# Editing a minibinder against an auto-transporter adhesin head GIN domain

The binder covers two strands and their flanking loops on the target, an auto-transporter adhesin head GIN domain-containing protein. This surface offers backbone groups for hydrogen bonding, hydrophobic side chains and several charges.

Target sequence: MSLAGCNSQSGSIIEESLERVYPIEANADITVQNEDGAVLVYGSNTNELQIHATKKAYSSRRLKEIAIDVSVHATTVSIGTKFPPKRRWALTDHSGTVDYTIVLPATTNLQQLRLAAGEILVDGMRGLQQS

Starting minibinder, 77 residues: MIKIRLLIPPDKGDVVITLKGAVIKASLIDDDGEPWHIDLPEGADVTFRFYDDDDEIRVEVIDDDGDEKKYRLRRIQ

The predicted pose of the binder on its target:
């Protein structure tokens, strides 16, 4: 039995996810730029880039305003995140994070991994090895 | 293998990591756009903890032997 079931609940998180897989070269240069959220990077023994990104916000309008831009070439990868500028008189919906989980060949280079707030994890990277 | 973990508080500027081969570089770009750098040991698996201590941002580095070293980020002129 709910006494406050009419309109007391706001601030529920809405999610939208993206998954992409691309072939890339073992020596590719990877650039990732995010603002708020996580960037988790894992090395692998494959020749593939796997990107999982989850946008989170309090509204569908806010989710649509957060842009994820992925550019993949054989030796160069760029993953960018763009948050729109804050709107005046918009009450509480300056919300939003983007959480990345990225799997890379362990031999590739992180040319730049940039984050304003949240968590960075890089695990299992070793760079290019000579035989 | 390289392992890096950072927890970045809000409102301290952007953290930038570069990893090429066994070389890891880390910097913080503050609100004025000024970089603050940490020189890191080569080839180490490290965990970073960024924290605020007495008007400075400090970094704790733990290598794969469990040895802990604390650094202060210093502005480079």
């Amino acid at each position: 039995m709910s006494l406050a079931g009419c309109n007391s609940q706001s601030g529920s998180i809405i999610e939208e996810s993206l998954e992409r897989v691309y072939p890339i070269e073992a020596n590719a240069d990877i650039t990732v730029q995010n603002e708020d959220g996580a960037v988790l990077v894992y090395g692998s023994n494959t020749n593939e880039l796997q990107i999982h990104a989850t946008k989170k916000a309090y509204s569908s309008r806010r989710l649509k305003e957060i842009a994820i831009d992925v550019s993949v070439h054989a030796t160069t990868v760029s993953i960018g995140t763009k948050f729109p500028p804050k709107r005046r008189w918009a009450l509480t919906d300056h919300s939003g994070t983007v959480d990345y989980t990225i799997v890379l060949p362990a031999t590739t280079n992180l040319q730049q991994l940039r984050l304003a707030a949240g968590e960075i994890l890089v695990d299992g990277m070793r760079g290019l090895q000579q035989s | 293998m390289i392992k890096i973990r950072l927890l970045i508080p809000p409102d301290k500027g952007d953290v930038v990591i570069t990893l090429k081969g066994a070389v890891i570089k880390a910097s913080l770009i503050d609100d004025d756009g000024e970089p603050w750098h940490i020189d890191l040991p080569e080839g180490a698996d490290v965990t970073f903890r960024f924290y605020d201590d007495d008007d400075e941002i400090r970094v704790e580095v733990i290598d794969d032997d469990g040895d802990e070293k604390k650094y202060r980020l210093r502005r480079i002129q």

The binder's first strand pairs with the backbone of target Ile120 and Val122, and its second with target Leu110, Leu113 and Leu115. All structures and binding changes here are computed predictions, not measurements. Each design is compared with its parent, the best design so far.

## Design 1: Leu6Phe and Lys20His

What happens with a ring in each of these binder strands?

Prediction: The pair is predicted to weaken binding. In the parent, binder Leu6 rests against target Ile120, and binder Lys20 hydrogen bonds to target Gln111. Phenylalanine may crowd the former and histidine may fall short of the latter, but no reliable pose emerges to separate their effects.

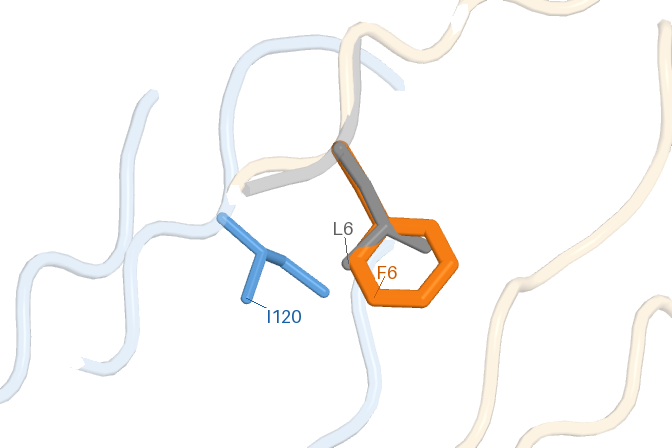
Leu6Phe beside target Ile120, with the old side chain gray, the new one orange and the target blue. These views use one predicted model apiece and draw its polar contacts as dashes; the text follows the consensus of the predictions, so the two can differ.

## Design 2: Arg5Val and Leu6Val

How do neighbouring valines fare in the first strand?

Prediction: The design is predicted to bind far worse. Valine suits strands but cannot replace the salt bridge from binder Arg5 to target Glu119, and it shortens the side chain facing target Ile120. Either could matter, and the binder's placement is uncertain.

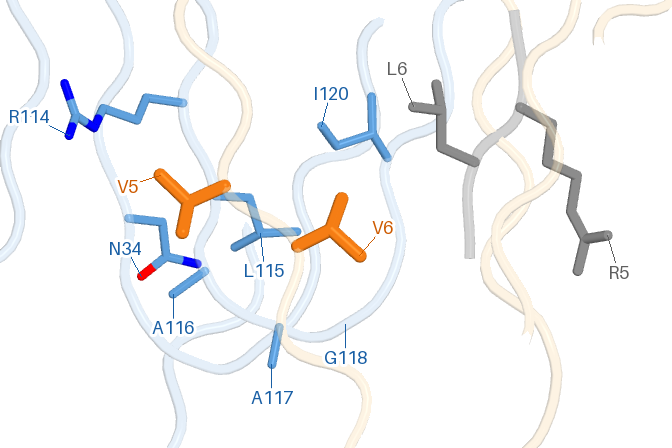
Arg5Val and Leu6Val laid onto the parent's pose, with target Asn34, Arg114 to Gly118 and Ile120.

## Design 3: Ile8Val

What does trimming one carbon from this loop residue do?

Prediction: The predicted effect is strongly negative. Binder Ile8 nestles against target Leu115, Ala117 and Ile120. Valine might fill that space less well in this parent, though there is no dependable pose to check.

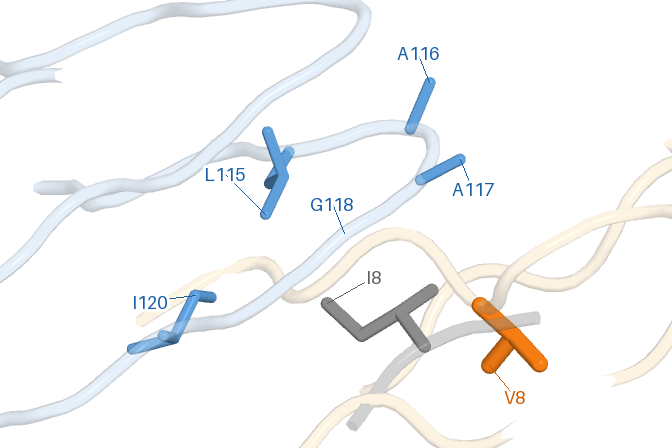
Ile8Val laid onto the parent's pose, with target Leu115 to Gly118 and Ile120.

## Design 4: Pro9Tyr

What follows when tyrosine replaces a loop proline?

Prediction: The edit is predicted to impair binding. Binder Pro9 only grazes target Ala116 and Ala117, and tyrosine's contacts are unresolved. Proline's rigidity may help shape the loop.

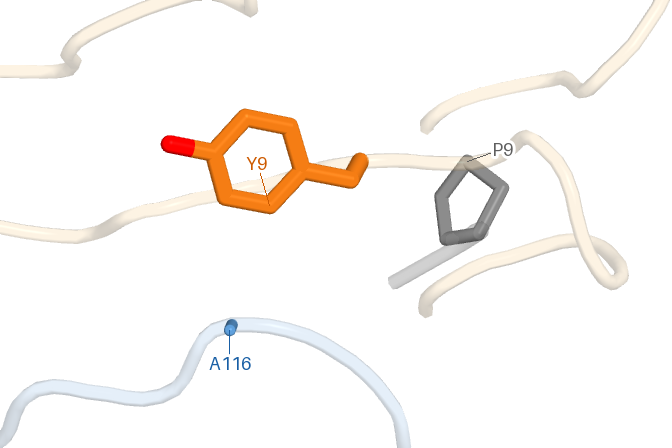
Pro9Tyr laid onto the parent's pose, near target Ala116.

## Design 5: Ile4Phe and Ile8Phe

How does the interface respond to two phenylalanines?

Prediction: Together they are predicted to weaken binding greatly. Binder Ile4 and Ile8 make backbone hydrogen bonds with target Val122 and Gly118, respectively. Bulky rings may disturb that pairing, but the complex is too uncertain to tell, and neither edit is isolated.

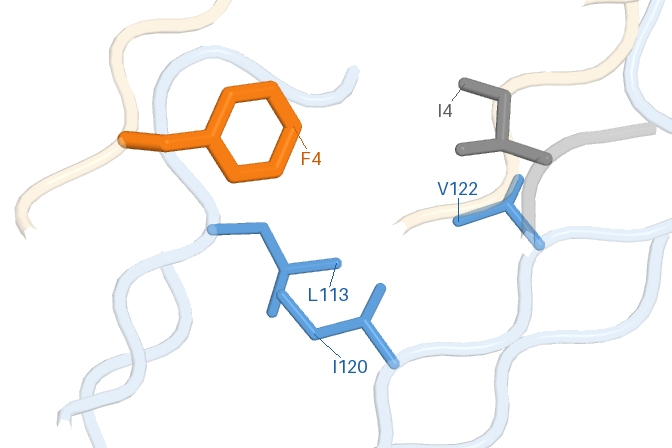
Ile4Phe laid onto the parent's pose, with target Leu113, Ile120 and Val122.

## Design 6: Ile29Val

Does a smaller side chain in the third strand matter?

Prediction: This design is predicted to bind worse. Binder Ile29 only brushes target Arg114, and the edited binder cannot be placed reliably. So faint a contact does not explain the result.

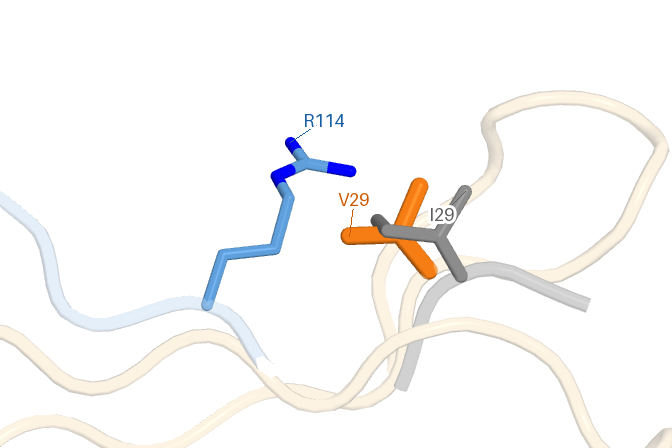
Ile29Val beside target Arg114.

## Design 7: Lys3Arg

What comes of exchanging one positive residue for another?

Prediction: The predicted effect is negative. Binder Lys3 lies against target Asp123. Arginine keeps the complementary charge, so its broader tip may be the difficulty, though no trustworthy pose shows this.

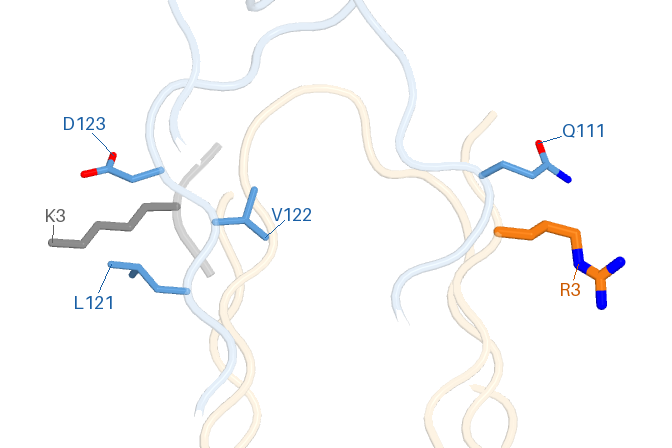
Lys3Arg laid onto the parent's pose, with target Gln111 and Leu121 to Asp123.

## Design 8: Met1Ser and Ile8Val

What if a terminal serine accompanies the loop valine?

Prediction: The pair is predicted to improve binding, and this design becomes the parent. Binder Ser1 keeps methionine's contact with target Gly124 but drops Arg126. Binder Val8 retains isoleucine's contacts, and binder Leu19 now reaches target Met125. Only Met1Ser distinguishes this from design 3, so serine helps when valine is present, although the contacts hardly explain so large a reversal.

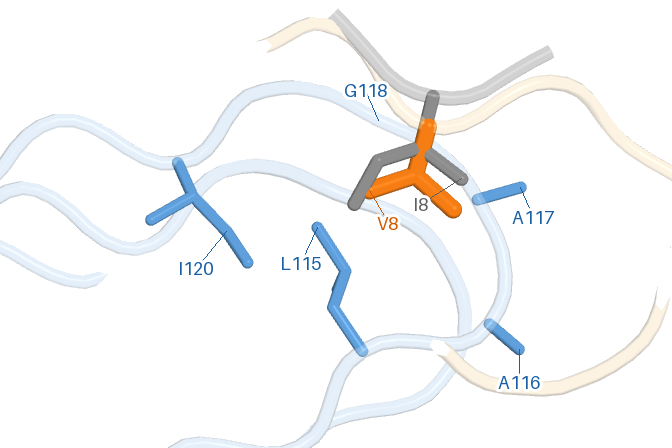
Ile8Val with target Leu115 to Gly118 and Ile120.

## Design 9: Ile17Phe and Leu19Asn

How does the second strand take a ring and a short amide?

Prediction: These edits are predicted to impair binding severely. Binder Ile17 pairs with the backbone of target Leu113, while binder Leu19 touches target Leu110 and Met125. Phenylalanine could crowd the site, or asparagine could lose packing; the unsettled pose leaves both possible.

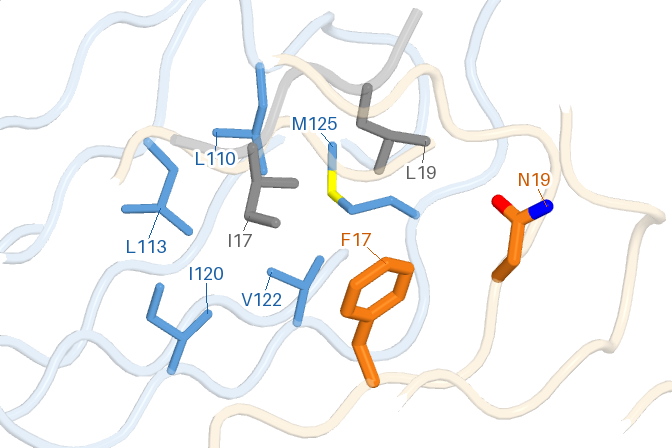
Ile17Phe and Leu19Asn laid onto the parent's pose, with target Leu110, Leu113, Ile120, Val122 and Met125.

## Design 10: Ile2Pro and Ile17Leu

What do a proline and a shifted side-chain branch do together?

Prediction: The design is predicted to bind better, and both edits carry forward. Binder Pro2 loses isoleucine's backbone hydrogen bonding with target Gly124 and Met125. Binder Leu17 keeps the backbone bond to target Leu113 and now also packs against it.

Binder Lys3, Arg5 and Lys20 gain packing with target Leu121, Glu119 and Gln111, respectively, while binder Ile4 and Val8 lose it with target Val122 and Ile120. Leucine may fit this hydrophobic patch better, but neither edit is tested alone.

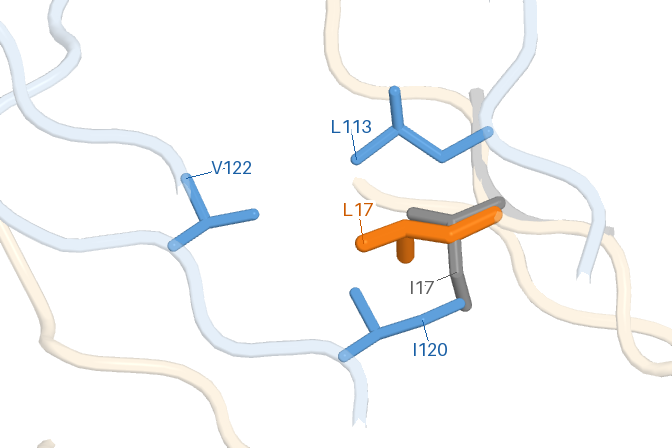
Ile17Leu with target Leu113, Ile120 and Val122.

## Design 11: Arg5Phe and Leu19Met

What results from an aromatic in one strand and methionine in the other?

Prediction: The predicted effect is strongly negative. The binder adopts a different pose: its Phe5 meets target Leu110 and Leu113, whereas arginine forms a salt bridge with target Glu119. Binder Met19 leaves target Leu110 and Met125 and only skims Val122. Losing the charge may unsettle the alignment, though methionine could contribute.

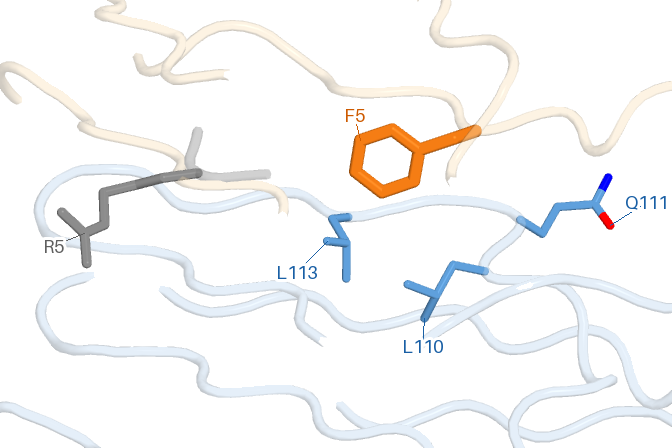
Arg5Phe with target Leu110, Gln111 and Leu113, the old binder laid onto the new pose.

## Design 12: Leu6Ala

What happens when this leucine shrinks to alanine?

Prediction: The design is predicted to bind about as well, and the parent stays. Binder Ala6 keeps the backbone bond to target Ile120 but loses the packing. Binder Leu17 shifts its packing from target Leu113 to Ile120, perhaps compensating.

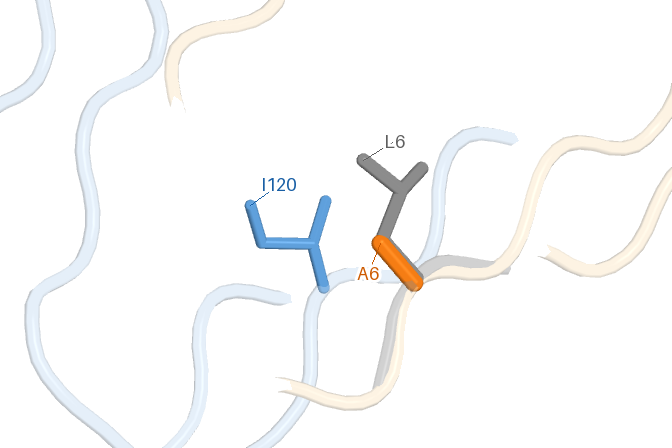
Leu6Ala beside target Ile120.

## Design 13: Leu7Phe

How does a ring fare at the next position?

Prediction: The predicted effect is neutral, and the edit is not kept. Binder Phe7 lies against target Glu119 just as leucine does, suggesting room for a ring but no benefit from it.

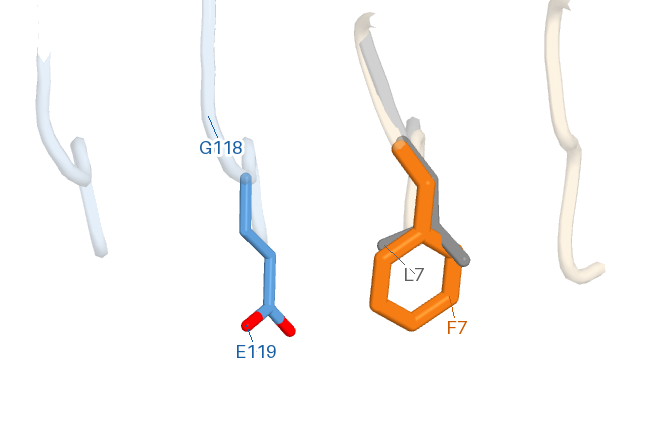
Leu7Phe with target Gly118 and Glu119.

## Design 14: Ser1Thr

Does an added methyl group at the terminus matter?

Prediction: Predicted binding is essentially unchanged, so serine stays. Binder Ser1 touches target Gly124, whereas Thr1 contacts target Met125 and Arg126 and hydrogen bonds to the Met125 backbone. Either small hydroxyl residue appears to suit this loop.

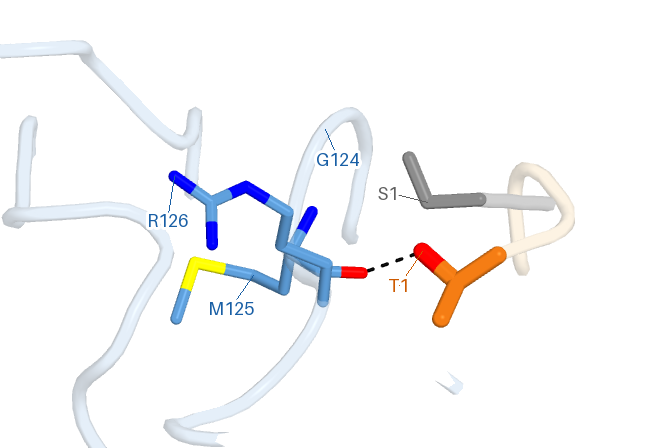
Ser1Thr with target Gly124, Met125 and Arg126.

## Design 15: Lys20Arg

What does arginine do at the end of the second strand?

Prediction: The predicted effect is neutral, and lysine remains. Binder Arg20 keeps the contact with target Asn109 and hydrogen bond to Gln111, adding a salt bridge to target Asp29. Binder Leu17 loses packing against target Leu113, which may offset the gain.

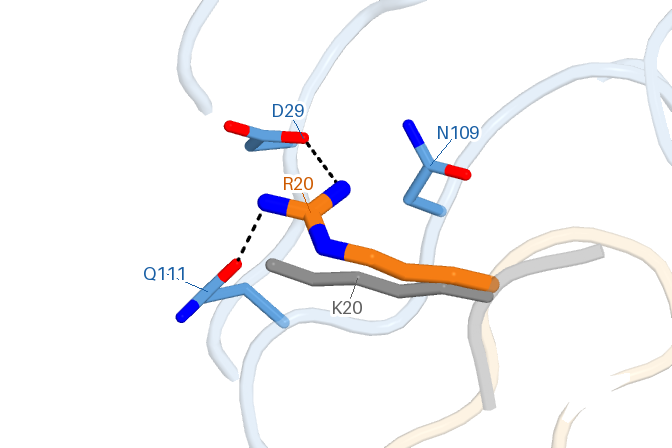
Lys20Arg with target Asp29, Asn109 and Gln111.

## Design 16: Leu40Val

What follows from a smaller loop residue away from the interface?

Prediction: The edit is predicted to strengthen binding and joins the parent. Neither side chain contacts the target consistently, but binder Ser1 gains a hydrogen bond to the backbone of target Met125. The effect is presumably indirect, through the binder's fold.

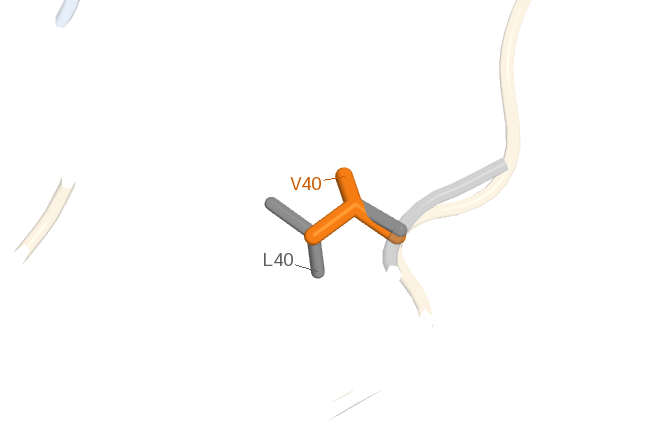
Leu40Val, with no target residue near enough to draw.

## Design 17: Leu7Gln

How does a polar amide fare in the first strand?

Prediction: This design is predicted to bind far worse. Binder Leu7 sits against target Glu119, but Gln7, in a different pose, hydrogen bonds to target Gln112, pairs with the Leu113 backbone and touches Arg114. Since phenylalanine is tolerated, a hydrophobic residue here may help maintain the strand alignment.

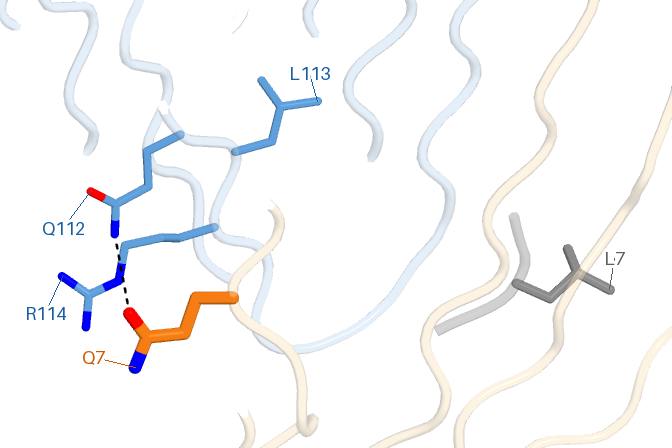
Leu7Gln with target Gln112, Leu113 and Arg114, the old binder laid onto the new pose.

## Design 18: Leu19Gln

How does the same exchange fare in the second strand?

Prediction: The predicted effect is positive, and the edit is kept. Binder Gln19 preserves leucine's backbone bond to target Leu110 and packing with Leu110 and Met125, and adds a hydrogen bond to the Met125 backbone. Binder Thr18 loses its bond to the backbone of target Gln111. Glutamine seems long enough both to pack and to reach a polar partner, which the asparagine of design 9 may not be.

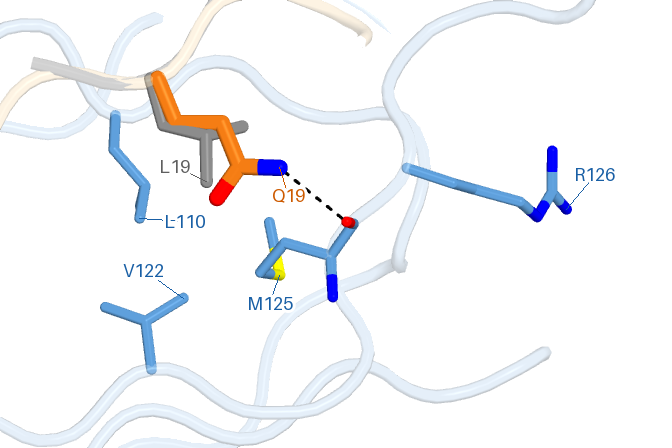
Leu19Gln with target Leu110, Val122, Met125 and Arg126.

## Design 19: Val59Leu

What does a larger residue in the sixth strand do?

Prediction: The edit is predicted to weaken binding and is dropped. Neither residue has a lasting contact with the target, so the contacts offer no explanation.

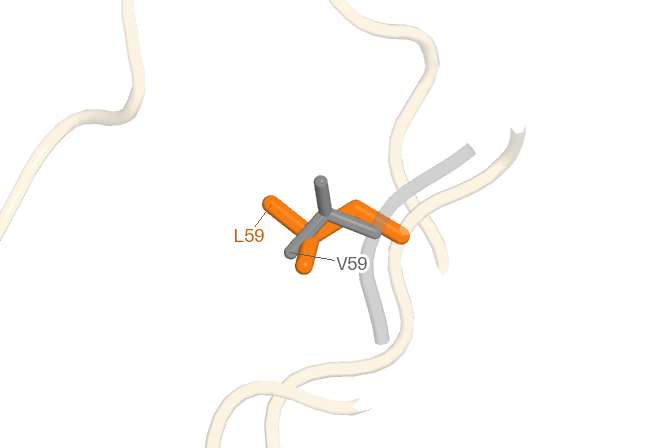
Val59Leu, with no target residue near enough to draw.

## The resulting design

Design 18 is the best overall, with a confidently modelled interface, and is predicted to bind far better than the start. It carries Met1Ser, Ile2Pro, Ile8Val, Ile17Leu, Leu19Gln and Leu40Val.

Final sequence: SPKIRLLVPPDKGDVVLTQKGAVIKASLIDDDGEPWHIDVPEGADVTFRFYDDDDEIRVEVIDDDGDEKKYRLRRIQ

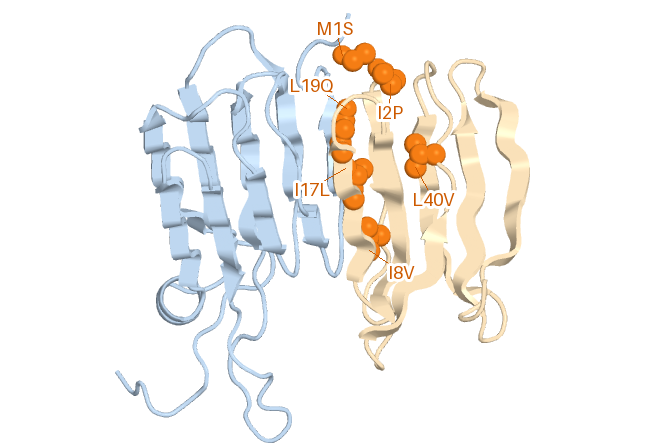
The final complex, with the target pale blue, the binder pale orange and side chains that differ from the start as orange spheres.

## What this target wants from a binder

The predictions favor backbone pairing along both target strands: binder positions 4, 6 and 8 with target Val122, Ile120 and Gly118, and positions 15, 17 and 19 with target Leu115, Leu113 and Leu110.

The favored design has aliphatic side chains at binder positions 4, 8 and 17, although valine at 8 depends on context. Position 6 accepts leucine or alanine, and position 7 leucine or phenylalanine. Serine or threonine suits position 1, and glutamine at 19 combines packing with a hydrogen bond. Charges are complementary: binder Lys3 meets target Asp123, binder Arg5 meets target Glu119, and binder Asp14, never edited, meets target Arg114.

The predictions argue against glutamine at 7, arginine at 3 and tyrosine at 9. Removing Arg5 or placing phenylalanine at 4, 6, 8 or 17 also looks unfavorable, though that evidence comes only from paired edits. Even conservative edits with little or no target contact deserve checking, since predicted binding favors isoleucine at binder position 29 and valine at 40 and 59.